Designing a minibinder for proteasome assembly chaperone 3

The target is proteasome assembly chaperone 3 from a Candidatus Bathyarchaeota archaeon, or possibly one domain of it: MVVDVALHNTKILYKEVTEEGVPLSARIIELKNSYIVLLSEGAENLGTLAVSIPSRLEISRLPLSSVLLGERNRMIARLIAERLAALTGKMVLVSVFIRTLDEAKAGRIFIRLLEKILREEGEKPSES

The starting binder is a helical minibinder of 89 residues: QKSFADKFEEYVKKASKYKNDDLRTLYAAAYLLFKNALGGGDDDDVFAADGDDDDDGAEYIFKQLFKNVQKFAKRFEKAEKKEKKEKKQ

This is the structural model for those sequences.
Amino acid sequence: MVVDVALHNTKILYKEVTEEGVPLSARIIELKNSYIVLLSEGAENLGTLAVSIPSRLEISRLPLSSVLLGERNRMIARLIAERLAALTGKMVLVSVFIRTLDEAKAGRIFIRLLEKILREEGEKPSES
Amino acid sequence: QKSFADKFEEYVKKASKYKNDDLRTLYAAAYLLFKNALGGGDDDDVFAADGDDDDDGAEYIFKQLFKNVQKFAKRFEKAEKKEKKEKKQ
Repeated sequence: MVVDVALHNTKILYKEVTEEGVPLSARIIELKNSYIVLLSEGAENLGTLAVSIPSRLEISRLPLSSVLLGERNRMIARLIAERLAALTGKMVLVSVFIRTLDEAKAGRIFIRLLEKILREEGEKPSES
Repeated sequence: QKSFADKFEEYVKKASKYKNDDLRTLYAAAYLLFKNALGGGDDDDVFAADGDDDDDGAEYIFKQLFKNVQKFAKRFEKAEKKEKKEKKQ
């Protein structure tokens, strides 16, 4: 039996920006115990997938993280996952799909998009 | 060597054995992301495809995903067990 993930009750947060004529987007799917984050240039395709759990278990001073799939952009995927896990205190899965943009530039834009999403969500009153 | 269907069945069995919600969520989320990337809503195409196109593409990706999820889950379990042993003494 596959573990049942009830996505129809989840909060989905989204922002996009255009850089050099190319759309970049960040989507956060918030679950009770984790975040699923899709970072994409263009269409929301699955890219390199990384996971991180915040270092609350005395495993090491560094967050536990790993790339689960993909060969491109592995370092950025892990770094973003680690940062988000530390910020949220929850397990994070991050998908990074970059096509044409410089990796470092795309990474900075994705981080800024994510920070905007999380800041705005934290400033809102409880929604109904 | 194991078939794609056998690998999928093993994945489901591994996911169902975990009592830890984070690990169960990891398996479910990774699988759902993989399935959605390969064909949208028709989930039968992922492991029912017996075609001869680049048949290694989807199957290879799933095998890599499954292997890496298992490795990460084992690392997490080791860390939990180590913490419990250190608290015991």

The site centres on a hydrophobic strand surface of the target that includes I36, L49, V51, I53, L64, L68, L69 and M91, with N33, L46 and the P54 to L57 loop around it. The binder meets it with helices 2 and 4. All structures here, and the effect of each sequence change, are predictions rather than measurements.

Each candidate carries a replacement in the binder and is compared with the parent sequence, meaning the best design up to that point.

Candidate 1. What does F72H do? Binder F72, in helix 4, packs against target V51, I53, L64, S65 and S66.

Result: The modelled interaction gets much weaker, and no reliable pose emerges. Histidine keeps a ring but is smaller and more polar, so it probably makes a poor fit for this largely hydrophobic patch. F72 stays.

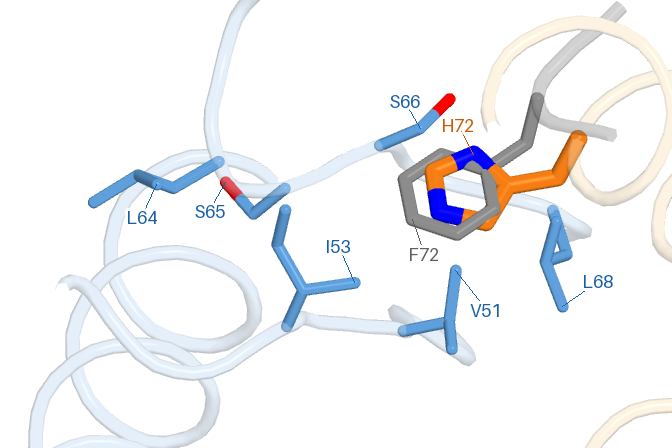
F72H beside target V51, I53, L64, S65, S66 and L68, with the old side chain gray, the new one orange and target residues blue. Only one of the repeated predictions is pictured each time, with dashes for its possible hydrogen bonds; the discussion ignores those that don't recur across predictions.

Candidate 2. How does the charge reversal K87E fare? Binder K87 lies near the end of helix 4 and has no consistent contact with the target.

Result: Predicted binding is essentially unchanged. Glutamate finds no steady partner either, which suggests that this position is too far from the target for its charge to matter. The parent sequence is kept.

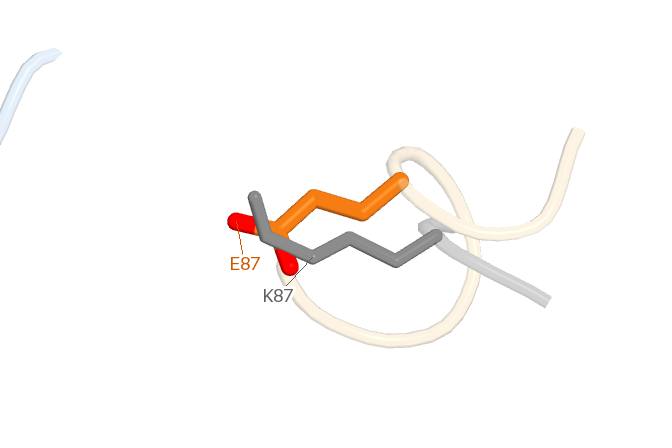
K87E, with no target residue near enough to be drawn.

Candidate 3. What follows from L33Q? Binder L33, in helix 2, rests on target I36 and L49.

Result: This candidate is a far poorer predicted binder and cannot be placed with confidence. Glutamine is close to leucine in size, but its amide needs hydrogen-bond partners that these hydrocarbon side chains cannot offer, which may explain the loss. L33 stays.

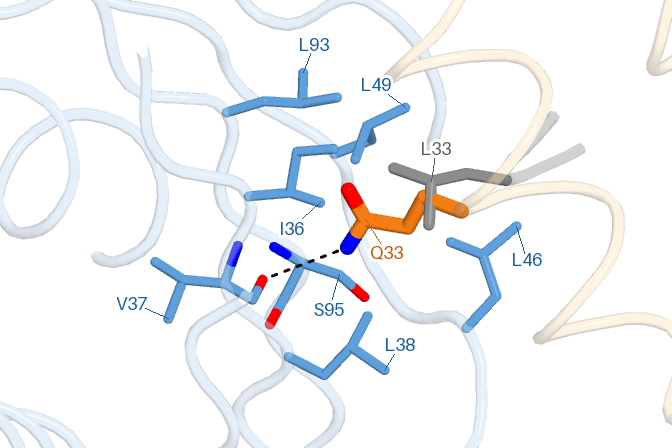
L33Q among target I36, V37, L38, L46, L49, L93 and S95.

Candidate 4. What about L33K? The same binder leucine, lying against target I36 and L49, now gives way to a long, positively charged side chain.

Result: There is a large predicted loss, again without a dependable pose. Burying a charge is costly, and together with L33Q this suggests that the position needs a nonpolar side chain. The replacement is dropped.

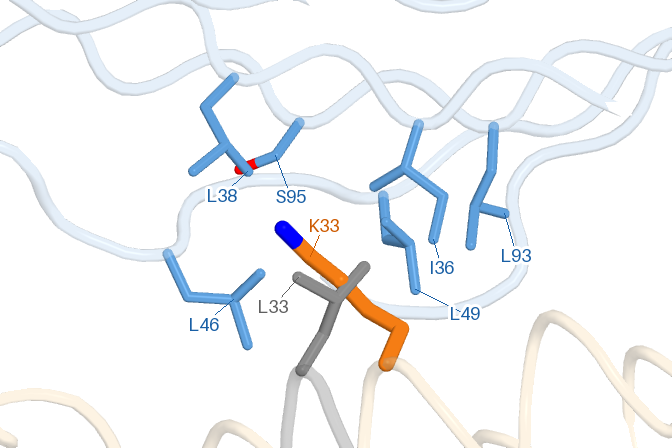
L33K among target I36, L38, L46, L49, L93 and S95.

Candidate 5. How does F72W compare? A larger aromatic ring replaces the binder phenylalanine that covers target V51, I53, L64, S65 and S66.

Result: It scores about level with the parent sequence. W72 touches the same residues, but the binder shifts. Binder T25, L33 and F34 pick up packing with target L31, L38 and L46, respectively. Meanwhile binder T25 loses its hydrogen bond to target N33 and its contact with M91, and binder L26 leaves target V51. The bigger ring seems to be accommodated by trading some contacts for others. F72 is retained.

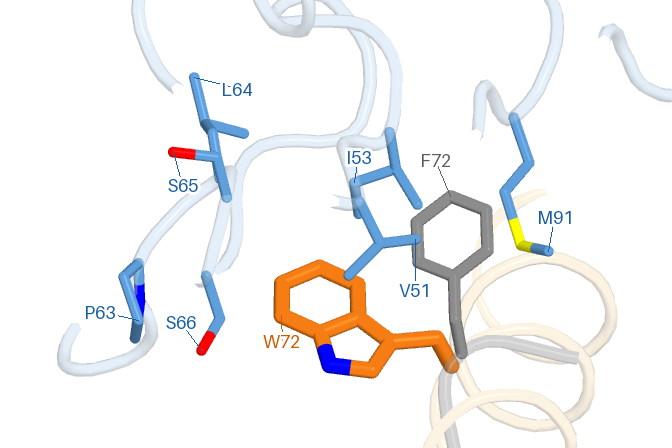
F72W with the old binder laid onto the new pose, showing target V51, I53, P63, L64, S65, S66 and M91.

Candidate 6. What is the effect of L32R? Binder L32, in helix 2, lies near target V5 and L7 without touching the target consistently.

Result: The replacement is predicted to diminish binding sharply, leaving no trustworthy pose. Lost contacts cannot account for this. One possibility is that a long, charged side chain fits badly beside the target's hydrophobic N-terminal stretch. L32 stays.

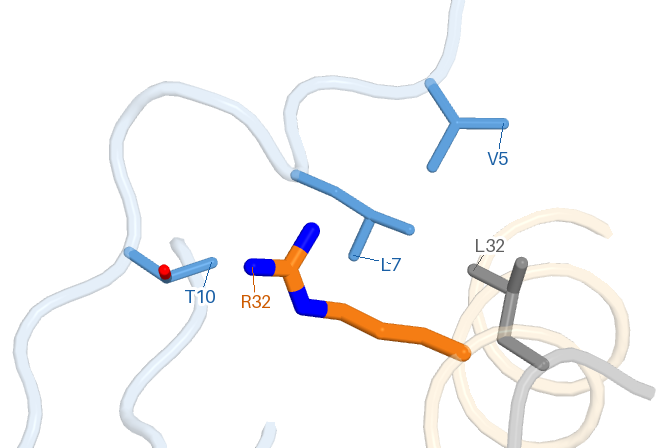
L32R near target V5, L7 and T10.

Candidate 7. And what does L32G do? The same binder leucine, with no steady target partner, loses its side chain altogether.

Result: The modelled interaction is about as strong as before, and G32 makes no regular contact. Leucine appears dispensable at this stage, so the loss with L32R probably comes from what arginine adds. The parent sequence carries on unchanged.

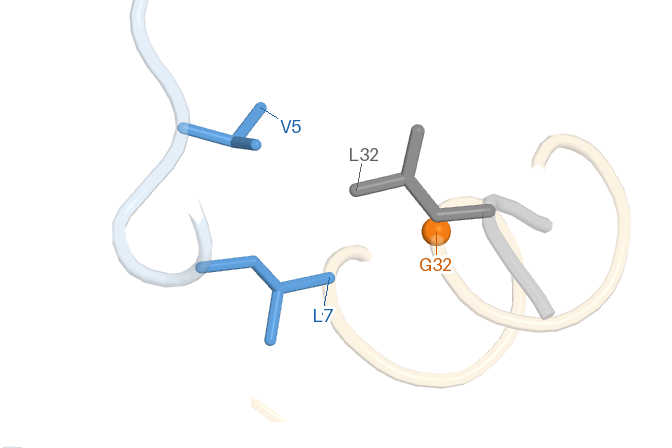
L32G near target V5 and L7.

Candidate 8. What happens with A15W? Binder A15 belongs to helix 1 and has no lasting contact with the target.

Result: The candidate scores far below the parent sequence, and its placement is uncertain. The contacts offer no explanation. Tryptophan may crowd the binder's own helices or nearby target V3. A15 is kept.

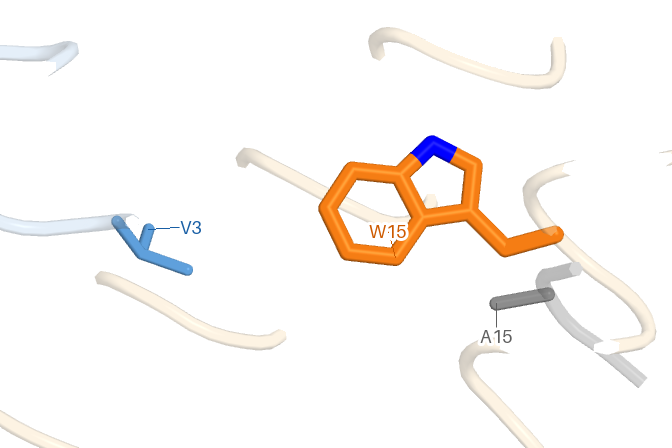
A15W near target V3.

Candidate 9. How does R24E fare? This reverses the charge of binder R24, a helix 2 residue that engages no target residue steadily.

Result: Predicted binding falls steeply, and no pose is well defined. Here too the contacts leave the cause open. Glutamate could disturb charge pairing within the binder, where D21 and D22 lie close by. R24 stays.

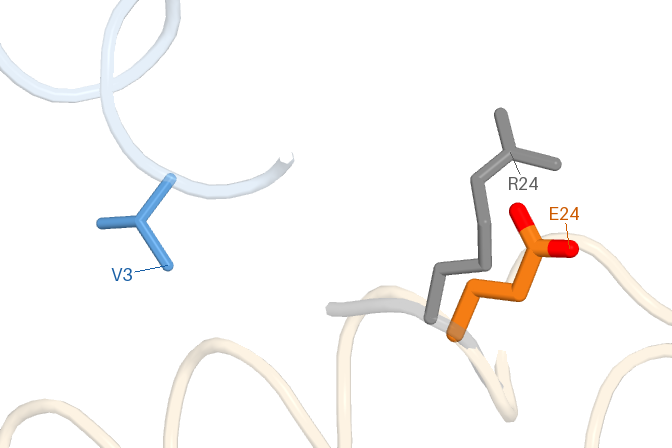
R24E near target V3.

Candidate 10. What comes of A79R? Binder A79, in helix 4, has a short side chain and no consistent target contact.

Result: The modelled interaction gets much stronger. R79 forms a hydrogen bond to the backbone of target P54 and packs against S55, while binder E83 gains a hydrogen bond to S55. Arginine's length and hydrogen-bond donors suit an exposed loop backbone, and probably secure this end of the helix. The A79R design becomes the parent sequence.

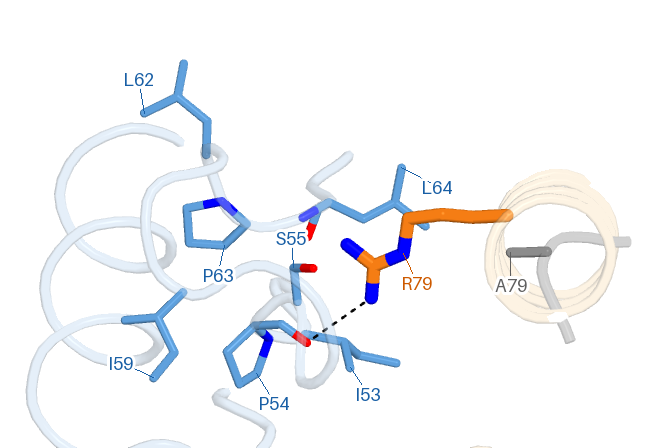
A79R beside target I53, P54, S55, I59, L62, P63 and L64.

Candidate 11. What does F72W do now that R79 is present? Binder F72 still sits on target V51, I53, L64, S65 and S66.

Result: This time it brings a large predicted loss, with no convincing pose. Tryptophan came with a shift of the binder in candidate 5, and that movement may be incompatible with R79's hold on the target loop. A replacement that is neutral in one sequence can be costly in another. F72 stays.

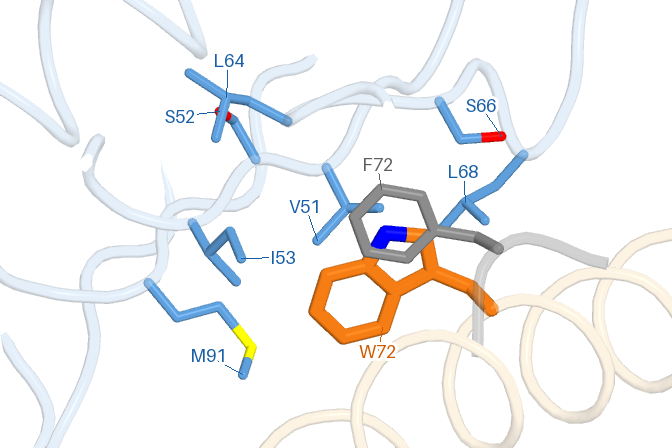
F72W on the A79R design, beside target V51, S52, I53, L64, S66, L68 and M91.

Candidate 12. How does F72M compare? A flexible, nonpolar chain replaces the binder's ring against target V51, I53, L64, S65 and S66.

Result: It is a much poorer predicted binder. M72 keeps these contacts except for S66. Farther away, the backbone of binder D21 loses its hydrogen bond to target N33, and binder L26 loses its packing on target L93. Hydrophobicity alone seems insufficient: of the residues tried, phenylalanine appears to have the best size and shape, and it is retained.

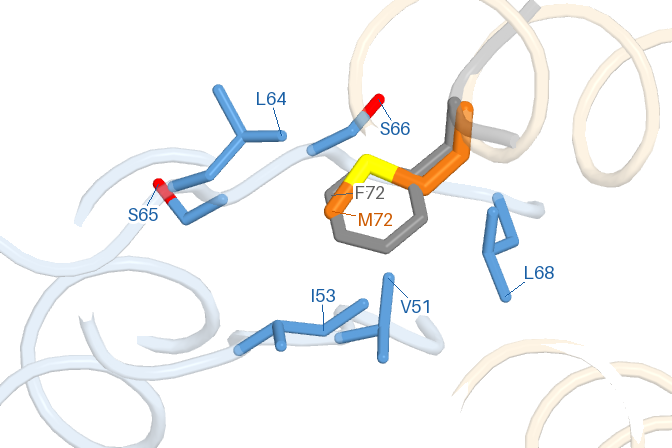
F72M beside target V51, I53, L64, S65, S66 and L68.

Candidate 13. What is the effect of L65I? In the current parent sequence, binder L65 in helix 4 only grazes target L49, L68 and L69.

Result: The candidate scores well below the parent sequence, a large drop for so small a change. I65 packs on target L69, but the links from binder D21 to target N33 and from binder L26 to target L93 disappear. Isoleucine branches closer to the backbone and may alter how the helices sit, though the local contacts do not settle the cause. L65 stays.

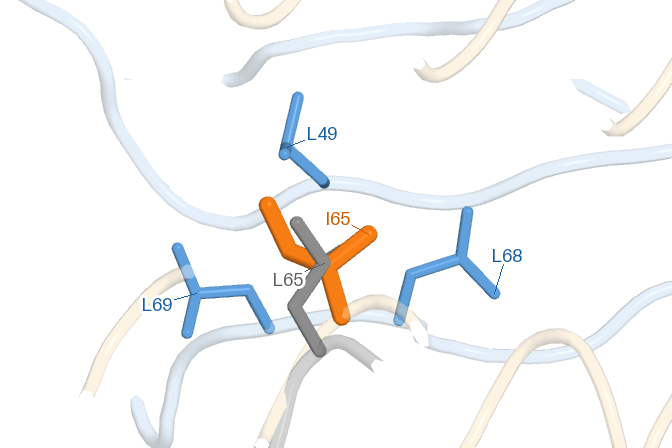
L65I beside target L49, L68 and L69.

Candidate 14. What follows from T25V? Binder T25, in helix 2, hydrogen-bonds to target N33 and packs on M91.

Result: The modelled interaction becomes far weaker. V25 still touches target M91, but it has a methyl in place of the hydroxyl and cannot make that hydrogen bond. Binder D21 and L26 again lose their contacts with target N33 and L93. Since the shapes are so similar, the hydroxyl probably helps position helix 2. T25 is kept.

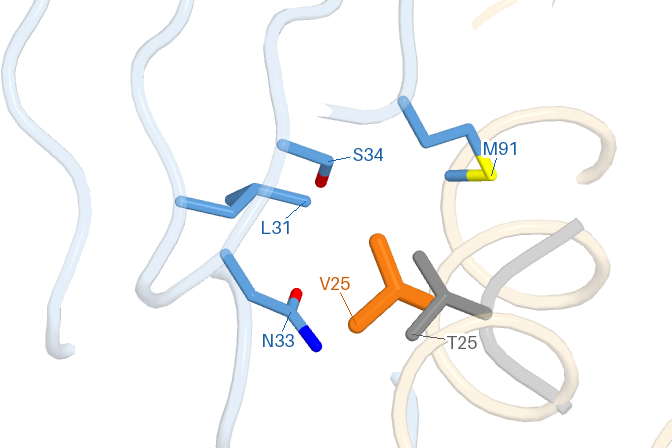
T25V beside target L31, N33, S34 and M91.

Candidate 15. What does D22Y do? Binder D22, in helix 2, forms a salt bridge with target R56 in the current parent sequence.

Result: The replacement is predicted to boost binding. Y22 packs on target N33, I53 and M91 and hydrogen-bonds to the backbone of G89, while target R56 takes binder E80 as a new salt-bridge partner. The ring likely extends the hydrophobic contact, with its hydroxyl satisfied at the polar rim. D22Y joins A79R in the parent sequence.

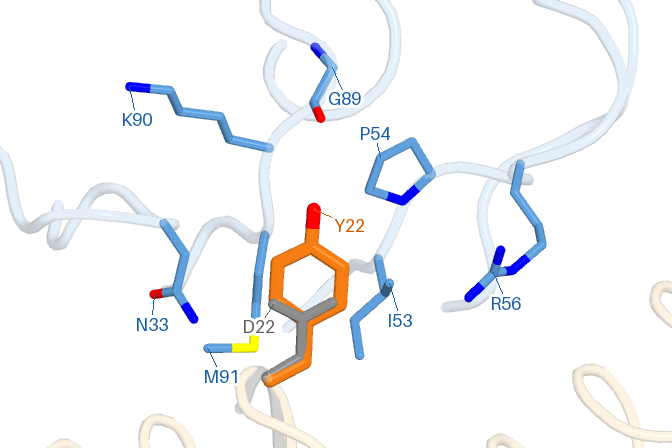
D22Y among target N33, I53, P54, R56, G89, K90 and M91.

Candidate 16. How does Y31F fare? It removes the hydroxyl from binder Y31, a helix 2 residue that just brushes target M1.

Result: There is no appreciable predicted gain or loss. F31 has no steady target contact, so the hydroxyl and the faint touch on M1 seem to contribute little. Y31 stays.

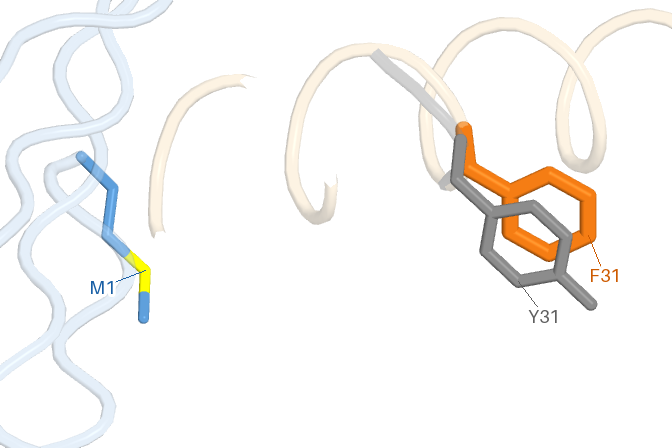
Y31F near target M1.

The best design overall is D22Y+A79R, a far better predicted binder than the start, with a confidently modelled interface: QKSFADKFEEYVKKASKYKNDYLRTLYAAAYLLFKNALGGGDDDDVFAADGDDDDDGAEYIFKQLFKNVQKFAKRFEKREKKEKKEKKQ

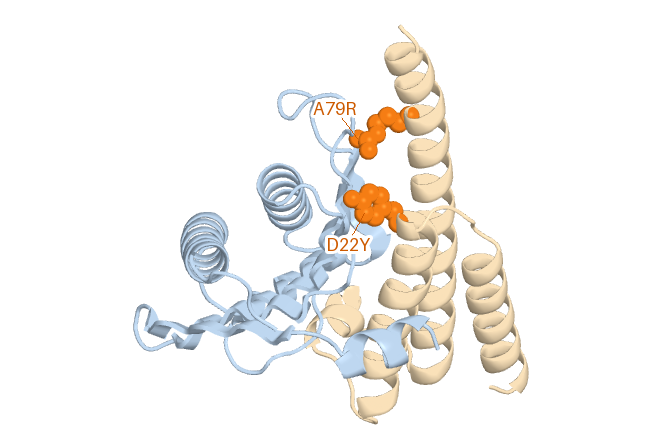
The final complex, with the target pale blue, the binder pale orange and the side chains that differ from the start shown as orange spheres.

For this target, the predictions favor a closely fitted hydrophobic centre. On the binder, that means F72 against target V51, I53 and L64, L33 against target I36 and L49, and L65 beside target L69. Binder L26 and V69 also pack here, though neither is varied.

Around that centre, they favor side chains that combine packing with hydrogen bonds: binder T25 for target N33, Y22 for target I53, M91 and the G89 backbone, and R79 for the backbone of target I53 and P54. In the final model, binder E80, E83 and E86 add polar contacts with target S55, R56 and R61.

The predictions argue against polar or charged residues at binder position 33, histidine, methionine or (with R79 present) tryptophan at 72, isoleucine at 65 and valine at 25. They also disfavor L32R, A15W and R24E, so a binder residue without a steady target contact is not necessarily free to change.